# Fitting a minibinder to a MaoC-like protein

The surface covered by this minibinder, on a bacterial MaoC-like domain-containing protein, had two neighbouring parts. One was the exposed edge of a β-sheet, whose backbone was free to pair with another strand. The other was a largely hydrophobic patch bordered by helices and loops. The 70-residue binder laid its third strand along the edge and its helix across the patch.

Target sequence: MGDLVKVGERFKDEARFSKEEIAEFARLAGDFNPLHHDEEFAKTTRFQGIIACGPQTASRFLGMTATHFSKRGASLGLEFTLRFLGPVRPGERLEMVWEVVDVTYKPKLNGEIVKLEGRVTNPAGEAVLEGTGTVLVARSL

Starting binder sequence: DKDKTFSWSKEVDLKGGVKIKVKVHNNEVTETRTYEDPAYKATPESFEMFDKLLVEGFQKVDNFFINIAN

Structure prediction before any mutation:
Amino acid sequence: MGDLVKVGERFKDEARFSKEEIAEFARLAGDFNPLHHDEEFAKTTRFQGIIACGPQTASRFLGMTATHFSKRGASLGLEFTLRFLGPVRPGERLEMVWEVVDVTYKPKLNGEIVKLEGRVTNPAGEAVLEGTGTVLVARSL
Amino acid sequence: DKDKTFSWSKEVDLKGGVKIKVKVHNNEVTETRTYEDPAYKATPESFEMFDKLLVEGFQKVDNFFINIAN
Repeated sequence: MGDLVKVGERFKDEARFSKEEIAEFARLAGDFNPLHHDEEFAKTTRFQGIIACGPQTASRFLGMTATHFSKRGASLGLEFTLRFLGPVRPGERLEMVWEVVDVTYKPKLNGEIVKLEGRVTNPAGEAVLEGTGTVLVARSL
Repeated sequence: DKDKTFSWSKEVDLKGGVKIKVKVHNNEVTETRTYEDPAYKATPESFEMFDKLLVEGFQKVDNFFINIAN
């Protein structure tokens, strides 16, 4: 009982966004801040170039938890907290990692409450996003 | 300025017994989902609204971060 997820379980993915992908995501998100679209403008700012909007990186980071746990049957996201720590630049290869830090069997929920901690780092080893999450994982809903 | 704080939140009730709430404080976004029906069945509308609300919350964090962080 309670054997779907183990404390210490880790899973990883990578992401990289071109300038074109950054602009397209921002456009679809309705974000027309020139920092995501206009390279000449972005070069005049303290960022010295185009940066990705926060939702783009966050979407990949959260999405990997759904991909990972759905293989166990079913999963429901209950709560995620993400902290934006730094810019994401075109062409940077991001490493995204989540780790299971707690698992609690909940009979009334017919599943396990899984707590996660995670981090996104750029090639310089700097954290650009950190997060915690709580997910219900069950064989079926 | 770097000492200023910013808070924002939005909540949506969806068909099928799902409530989605997004809270922003400075550089942090918290998204909470509450399921009223234990036999919850996801719909395309619930997934679409989750994406939109979360994106809006992160846009608030982006605006805060871009305007005051170094």

All the structures and binding effects described here came from computation, with nothing measured at the bench. Each mutant was made from the best design so far, the incumbent, and compared with it. Substitutions were carried forward only when the mutant came out ahead.

## The paired strand and the helix beside it

T30V, in the binder's third strand, came out far behind in the prediction. Thr30 had rested against the target's Glu79 and hydrogen-bonded to its Thr81, whereas the mutant could not be placed reliably. Valine has nearly the shape of threonine but no hydroxyl, which suggested that the hydrogen bond mattered.

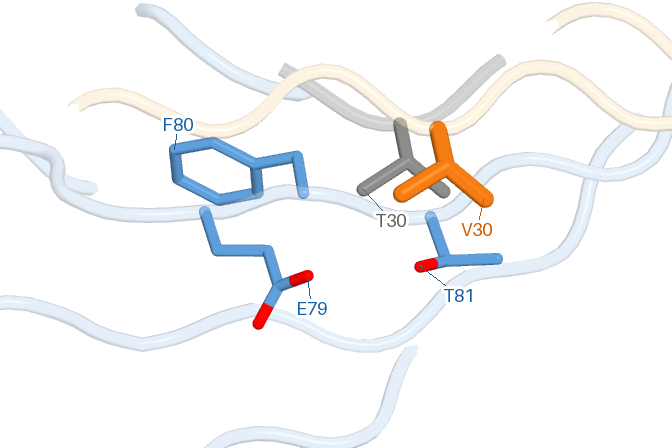
T30V near target Glu79, Phe80 and Thr81, with the old side chain in gray, the new one in orange and target residues in blue. Dashes in these pictures mark polar contacts in a single prediction; the text counts only contacts that most of the models share.

L54F, in the helix, finished about level with the incumbent. Leu54 had made no consistent contact with the target. The larger ring reached target Leu62, and binder Asp62 gained a hydrogen bond to target His36, but these additions brought no predicted advantage.

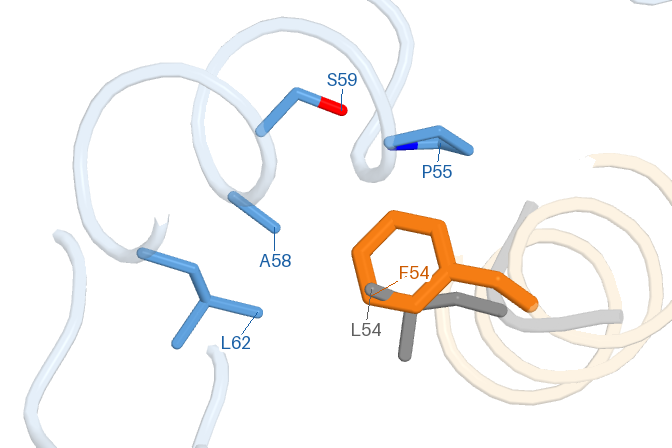
L54F beside target Pro55, Ala58, Ser59 and Leu62.

N27E, in the loop leading into the strand, fell behind in the prediction. Asn27 had hydrogen-bonded to the backbone of target Phe84 through both its own backbone and its side chain. Glutamate kept the backbone pairing, touched target Arg83 and Phe84, and formed a salt bridge with that arginine. It lost the side-chain bond, however, probably because a carboxylate cannot donate a hydrogen bond as an amide can.

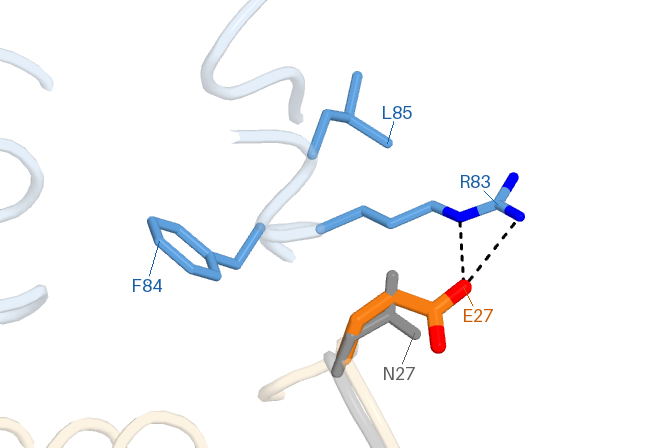
N27E with target Arg83, Phe84 and Leu85.

I66Y, late in the helix, left the prediction essentially unchanged. Ile66 had lain against target Leu35 and Phe47, with a backbone hydrogen bond to target Arg46. Tyrosine instead met the target's Phe47, Ile51 and Gly86 and bonded to the Gly86 backbone, apparently an even trade.

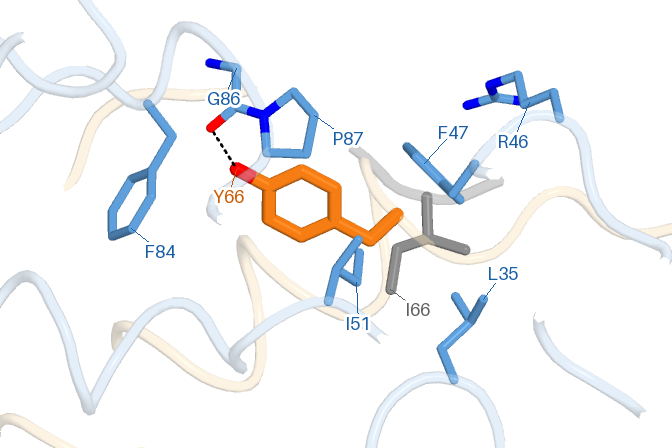
I66Y among target Leu35, Arg46, Phe47, Ile51 and Gly86.

Back in the binder's loop, N27D came out behind. Aspartate kept the backbone pairing with target Phe84 and made a salt bridge to target Arg83, but gave up asparagine's side-chain bond to the Phe84 backbone. Acids of both lengths had now fared alike, suggesting that the amide's bond was worth more here than a charge pair.

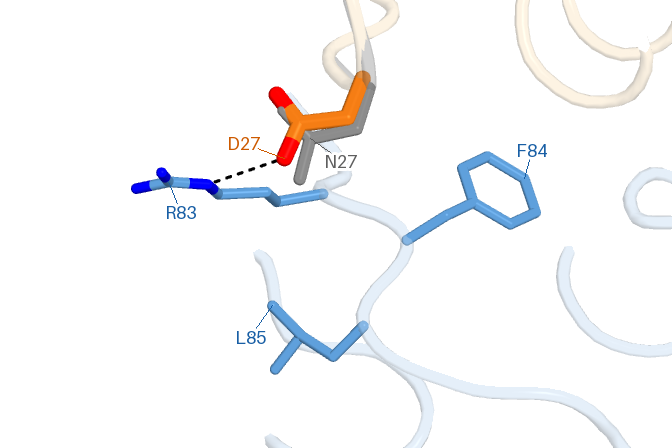
N27D beside target Arg83, Phe84 and Leu85.

The helix mutant I66V roughly tied with the incumbent. The shorter side chain still touched target Leu35, although the contacts with target Phe47 and Arg46 were gone. Since both valine and tyrosine had been accepted, this position seemed undemanding about size.

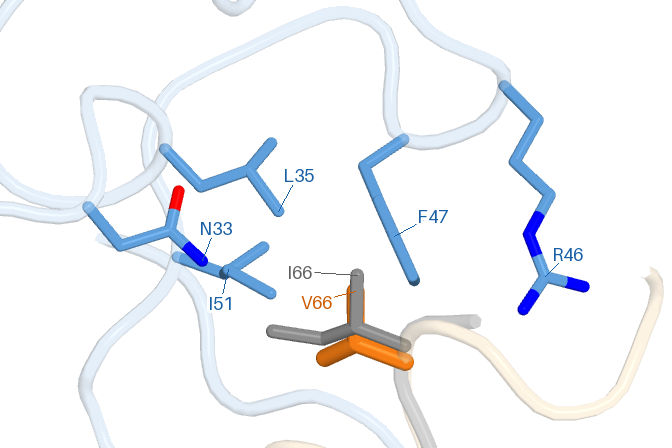
I66V near target Leu35, Arg46 and Phe47.

E28M, on the strand, made little difference to the prediction. Methionine leaned on target Arg83 just as glutamate had. A long side chain lying alongside the arginine appeared to be enough, even without a negative charge.

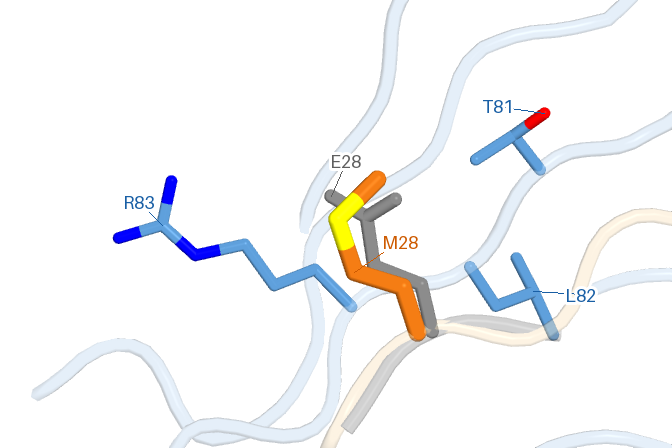
E28M alongside target Thr81, Leu82 and Arg83.

F58N, in the middle of the helix, also came out about even. Phe58 had sat against the target's Pro55, Ala58 and Leu82, while asparagine touched its Pro55 and Phe84. That a small polar residue could stand in on so hydrophobic a surface hinted that the ring was not making the most of the site.

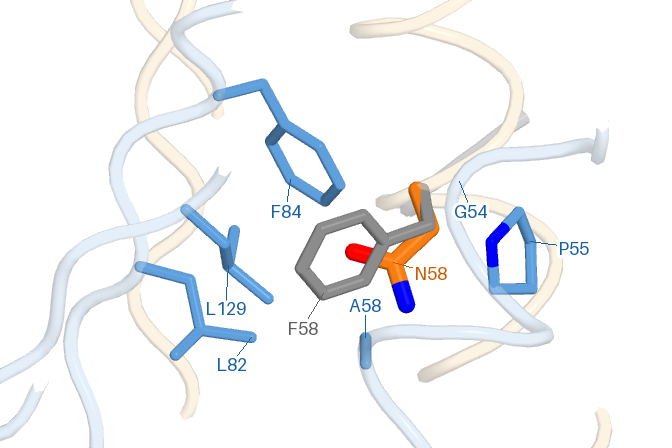
F58N facing target Pro55, Ala58, Leu82 and Phe84.

## Along the sheet edge

A double mutant, with R33P in the strand and F58V in the helix, landed far behind in the prediction. Arg33 had paired its backbone with target Leu78, and Phe58 had covered target Pro55, Ala58 and Leu82, but the mutant yielded no dependable binding arrangement. Proline lacks a backbone NH and fits poorly in strands, making it a plausible cause, although neither substitution was tested alone.

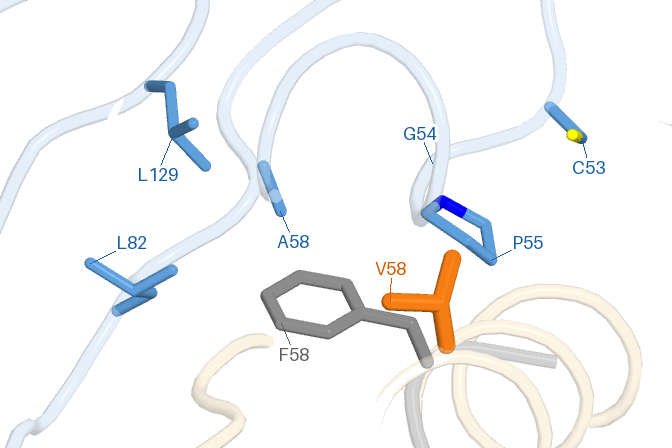
F58V near target Pro55, Ala58 and Leu82, with the mutant laid onto the earlier design's pose.

E31R, midway along the strand, came out behind the incumbent. Glu31 had been backbone-paired with target Phe80, and with arginine the binder's position became uncertain. Arginine could in principle make the same bond, so the contacts did not explain the loss.

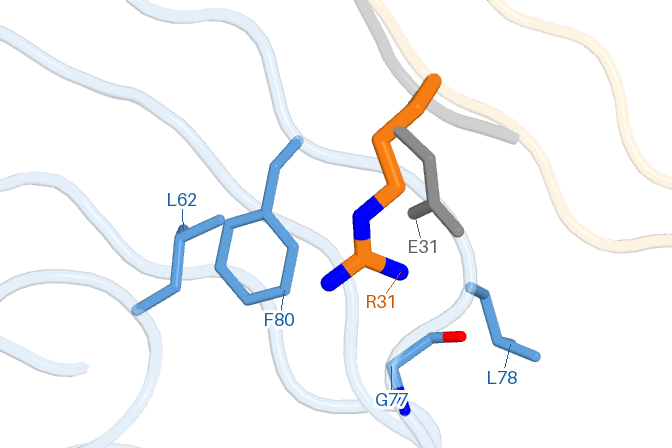
E31R with target Leu62, Gly77, Leu78 and Phe80.

With V29A, the prediction held steady. Alanine preserved the strand's backbone hydrogen bonding to target Leu82, so valine's extra bulk seemed dispensable in this design.

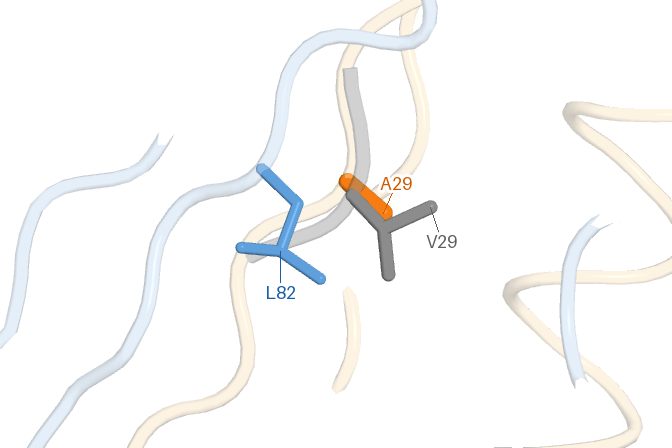
V29A opposite target Leu82.

R33E put the binder far behind. Where Arg33 had paired with the backbone of target Leu78, the model no longer settled on a trustworthy complex. Reversing the charge may have created repulsion with the target's nearby Glu79, though that remained an inference.

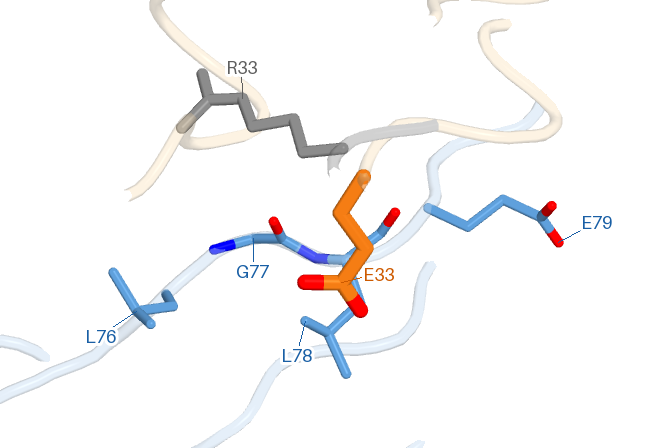
R33E overlaid on the earlier design's pose, near target Leu76, Gly77, Leu78 and Glu79.

E28D came out behind in the prediction. Glu28 had rested on target Arg83, and the shorter acid left the binding mode in doubt. Because methionine had been tolerated at this strand position, length or aspartate's weak preference for strands seemed more important than charge.

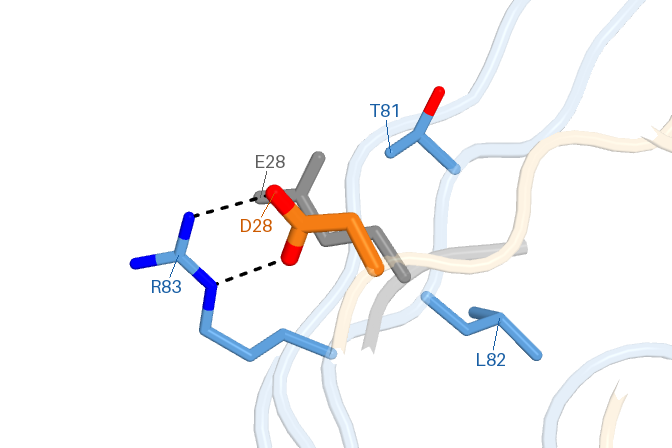
E28D next to target Thr81, Leu82 and Arg83.

## The helix face and the middle of the strand

V55F and F65L, made together in the helix, came out ahead in the prediction, and this mutant became the incumbent. Val55 had touched the target's Ala29 and Pro55, and phenylalanine kept both while extending to its Phe25. At binder position 65, leucine exchanged the old ring's contacts with target Leu85 and Gly86 for contact with target Phe84. The added aromatic packing at position 55 offered a reasonable explanation, but the gain could be credited only to the pair.

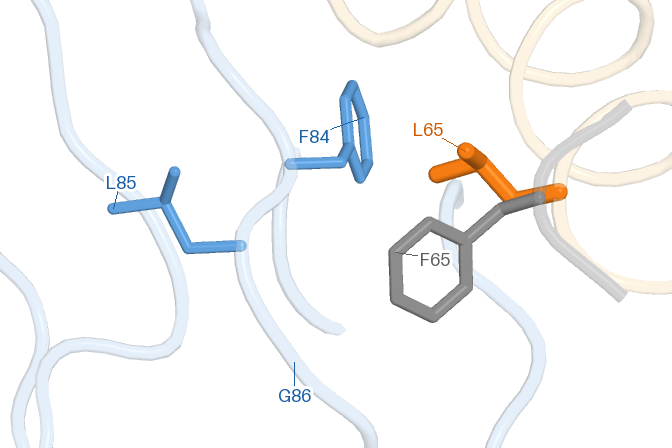
F65L beside target Phe84, Leu85 and Gly86.

E31R, repeated on the new incumbent, again fell behind. This time the complex was interpretable: the backbone pairing with target Phe80 survived, while binder Tyr35 lost touch with target Leu78. A long, positively charged side chain may have disturbed the packing nearby.

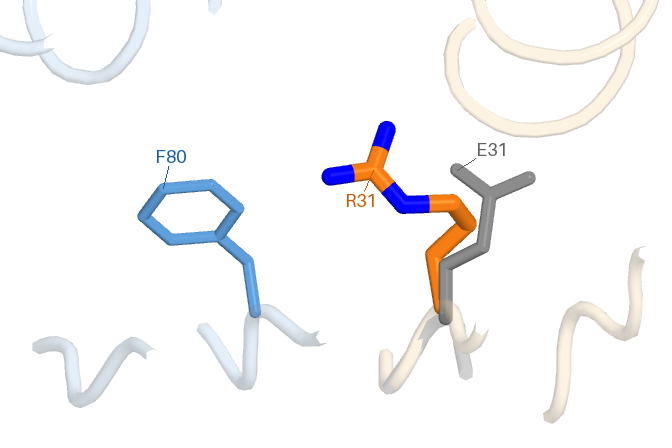
E31R opposite target Phe80.

F50I, early in the helix, ran about level with the incumbent and was not retained. Neither phenylalanine nor isoleucine engaged the target persistently, which fitted the lack of change.

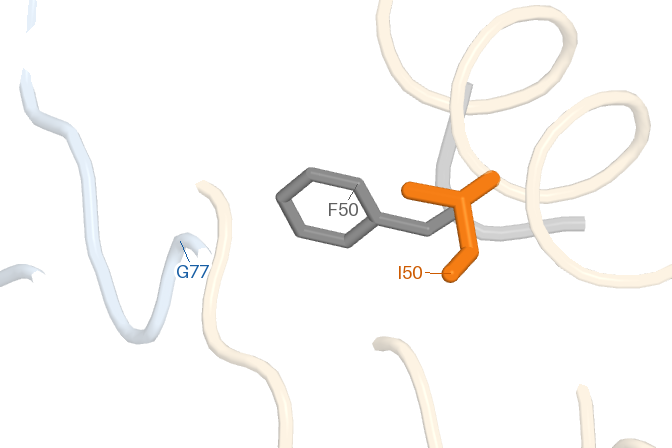
F50I near target Gly77.

F58M came out far ahead in the prediction and was carried forward. In the incumbent, Phe58 had contacted the target's Pro55, Ala58, Leu62, Leu82 and Phe84, and methionine kept all but Leu62. Elsewhere, binder Val29, Arg33 and Phe50 gained contacts with target Leu82, Leu76 and Phe80, respectively, while binder Tyr35, Asp62 and Leu65 lost their packing against target Leu78, Gly54 and Phe84.

A flexible hydrophobic chain may have let the helix and strand settle more comfortably than the rigid ring allowed. On that reading, asparagine in the earlier design had removed the bulk but sacrificed hydrophobicity in doing so.

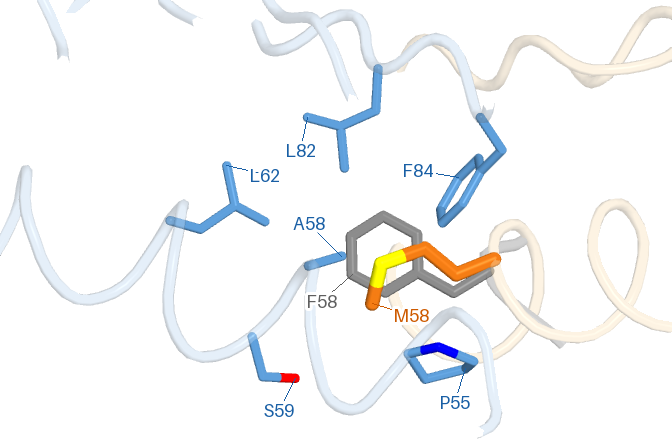
F58M among target Pro55, Ala58, Leu62, Leu82 and Phe84.

E31V moved ahead in the prediction and took over as the incumbent. Its backbone paired with target Phe80 as before, while binder Lys41 gained a hydrogen bond to the backbone of target Leu141 and binder Phe50 reached target Leu78. Compact, nonpolar and well suited to β-strands, valine may have steadied this segment better than either glutamate or arginine.

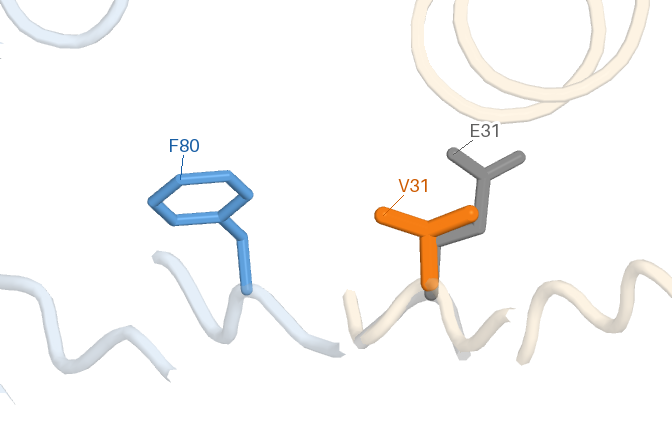
E31V across from target Phe80.

## The interface as a whole

The best design combined E31V, V55F, F58M and F65L. It came out far ahead of the start in the prediction, with a confidently modelled interface.

Final binder sequence: DKDKTFSWSKEVDLKGGVKIKVKVHNNEVTVTRTYEDPAYKATPESFEMFDKLLFEGMQKVDNFLINIAN

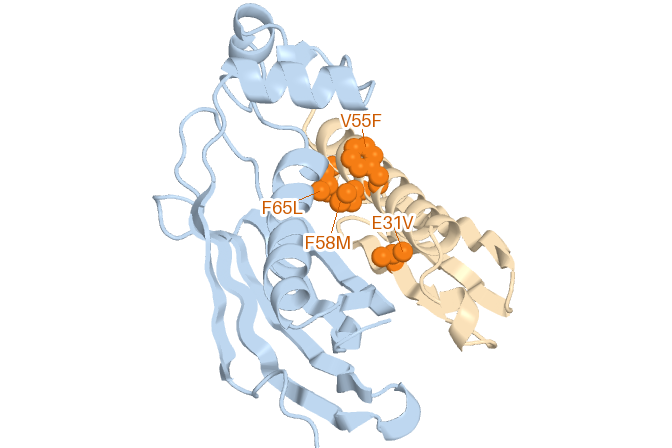
The whole final complex, with the target in pale blue, the binder in pale orange and side chains that differ from the start as orange spheres.

Along the sheet edge, the predictions favored a binder whose positions 27, 29, 31 and 33 paired backbone to backbone with target Phe84, Leu82, Phe80 and Leu78. Side chains mattered too. The preferred binder had an amide at 27 to bond with the target's backbone, a long residue at 28, threonine's hydroxyl at 30 for target Thr81, valine at 31 and arginine at 33.

On the helix, they favored flexible, hydrophobic methionine at 58, set against target Pro55, Ala58, Leu82 and Phe84, along with the combination of phenylalanine at 55 and leucine at 65. Binder positions 29, 50, 54 and 66 tolerated the alternatives tried, at least in the designs where they were tested.

The changes to avoid, according to the predictions, clustered in and beside the binder's paired strand: an acid at 27, aspartate at 28, loss of the hydroxyl at 30, arginine at 31, and glutamate or probably proline at 33.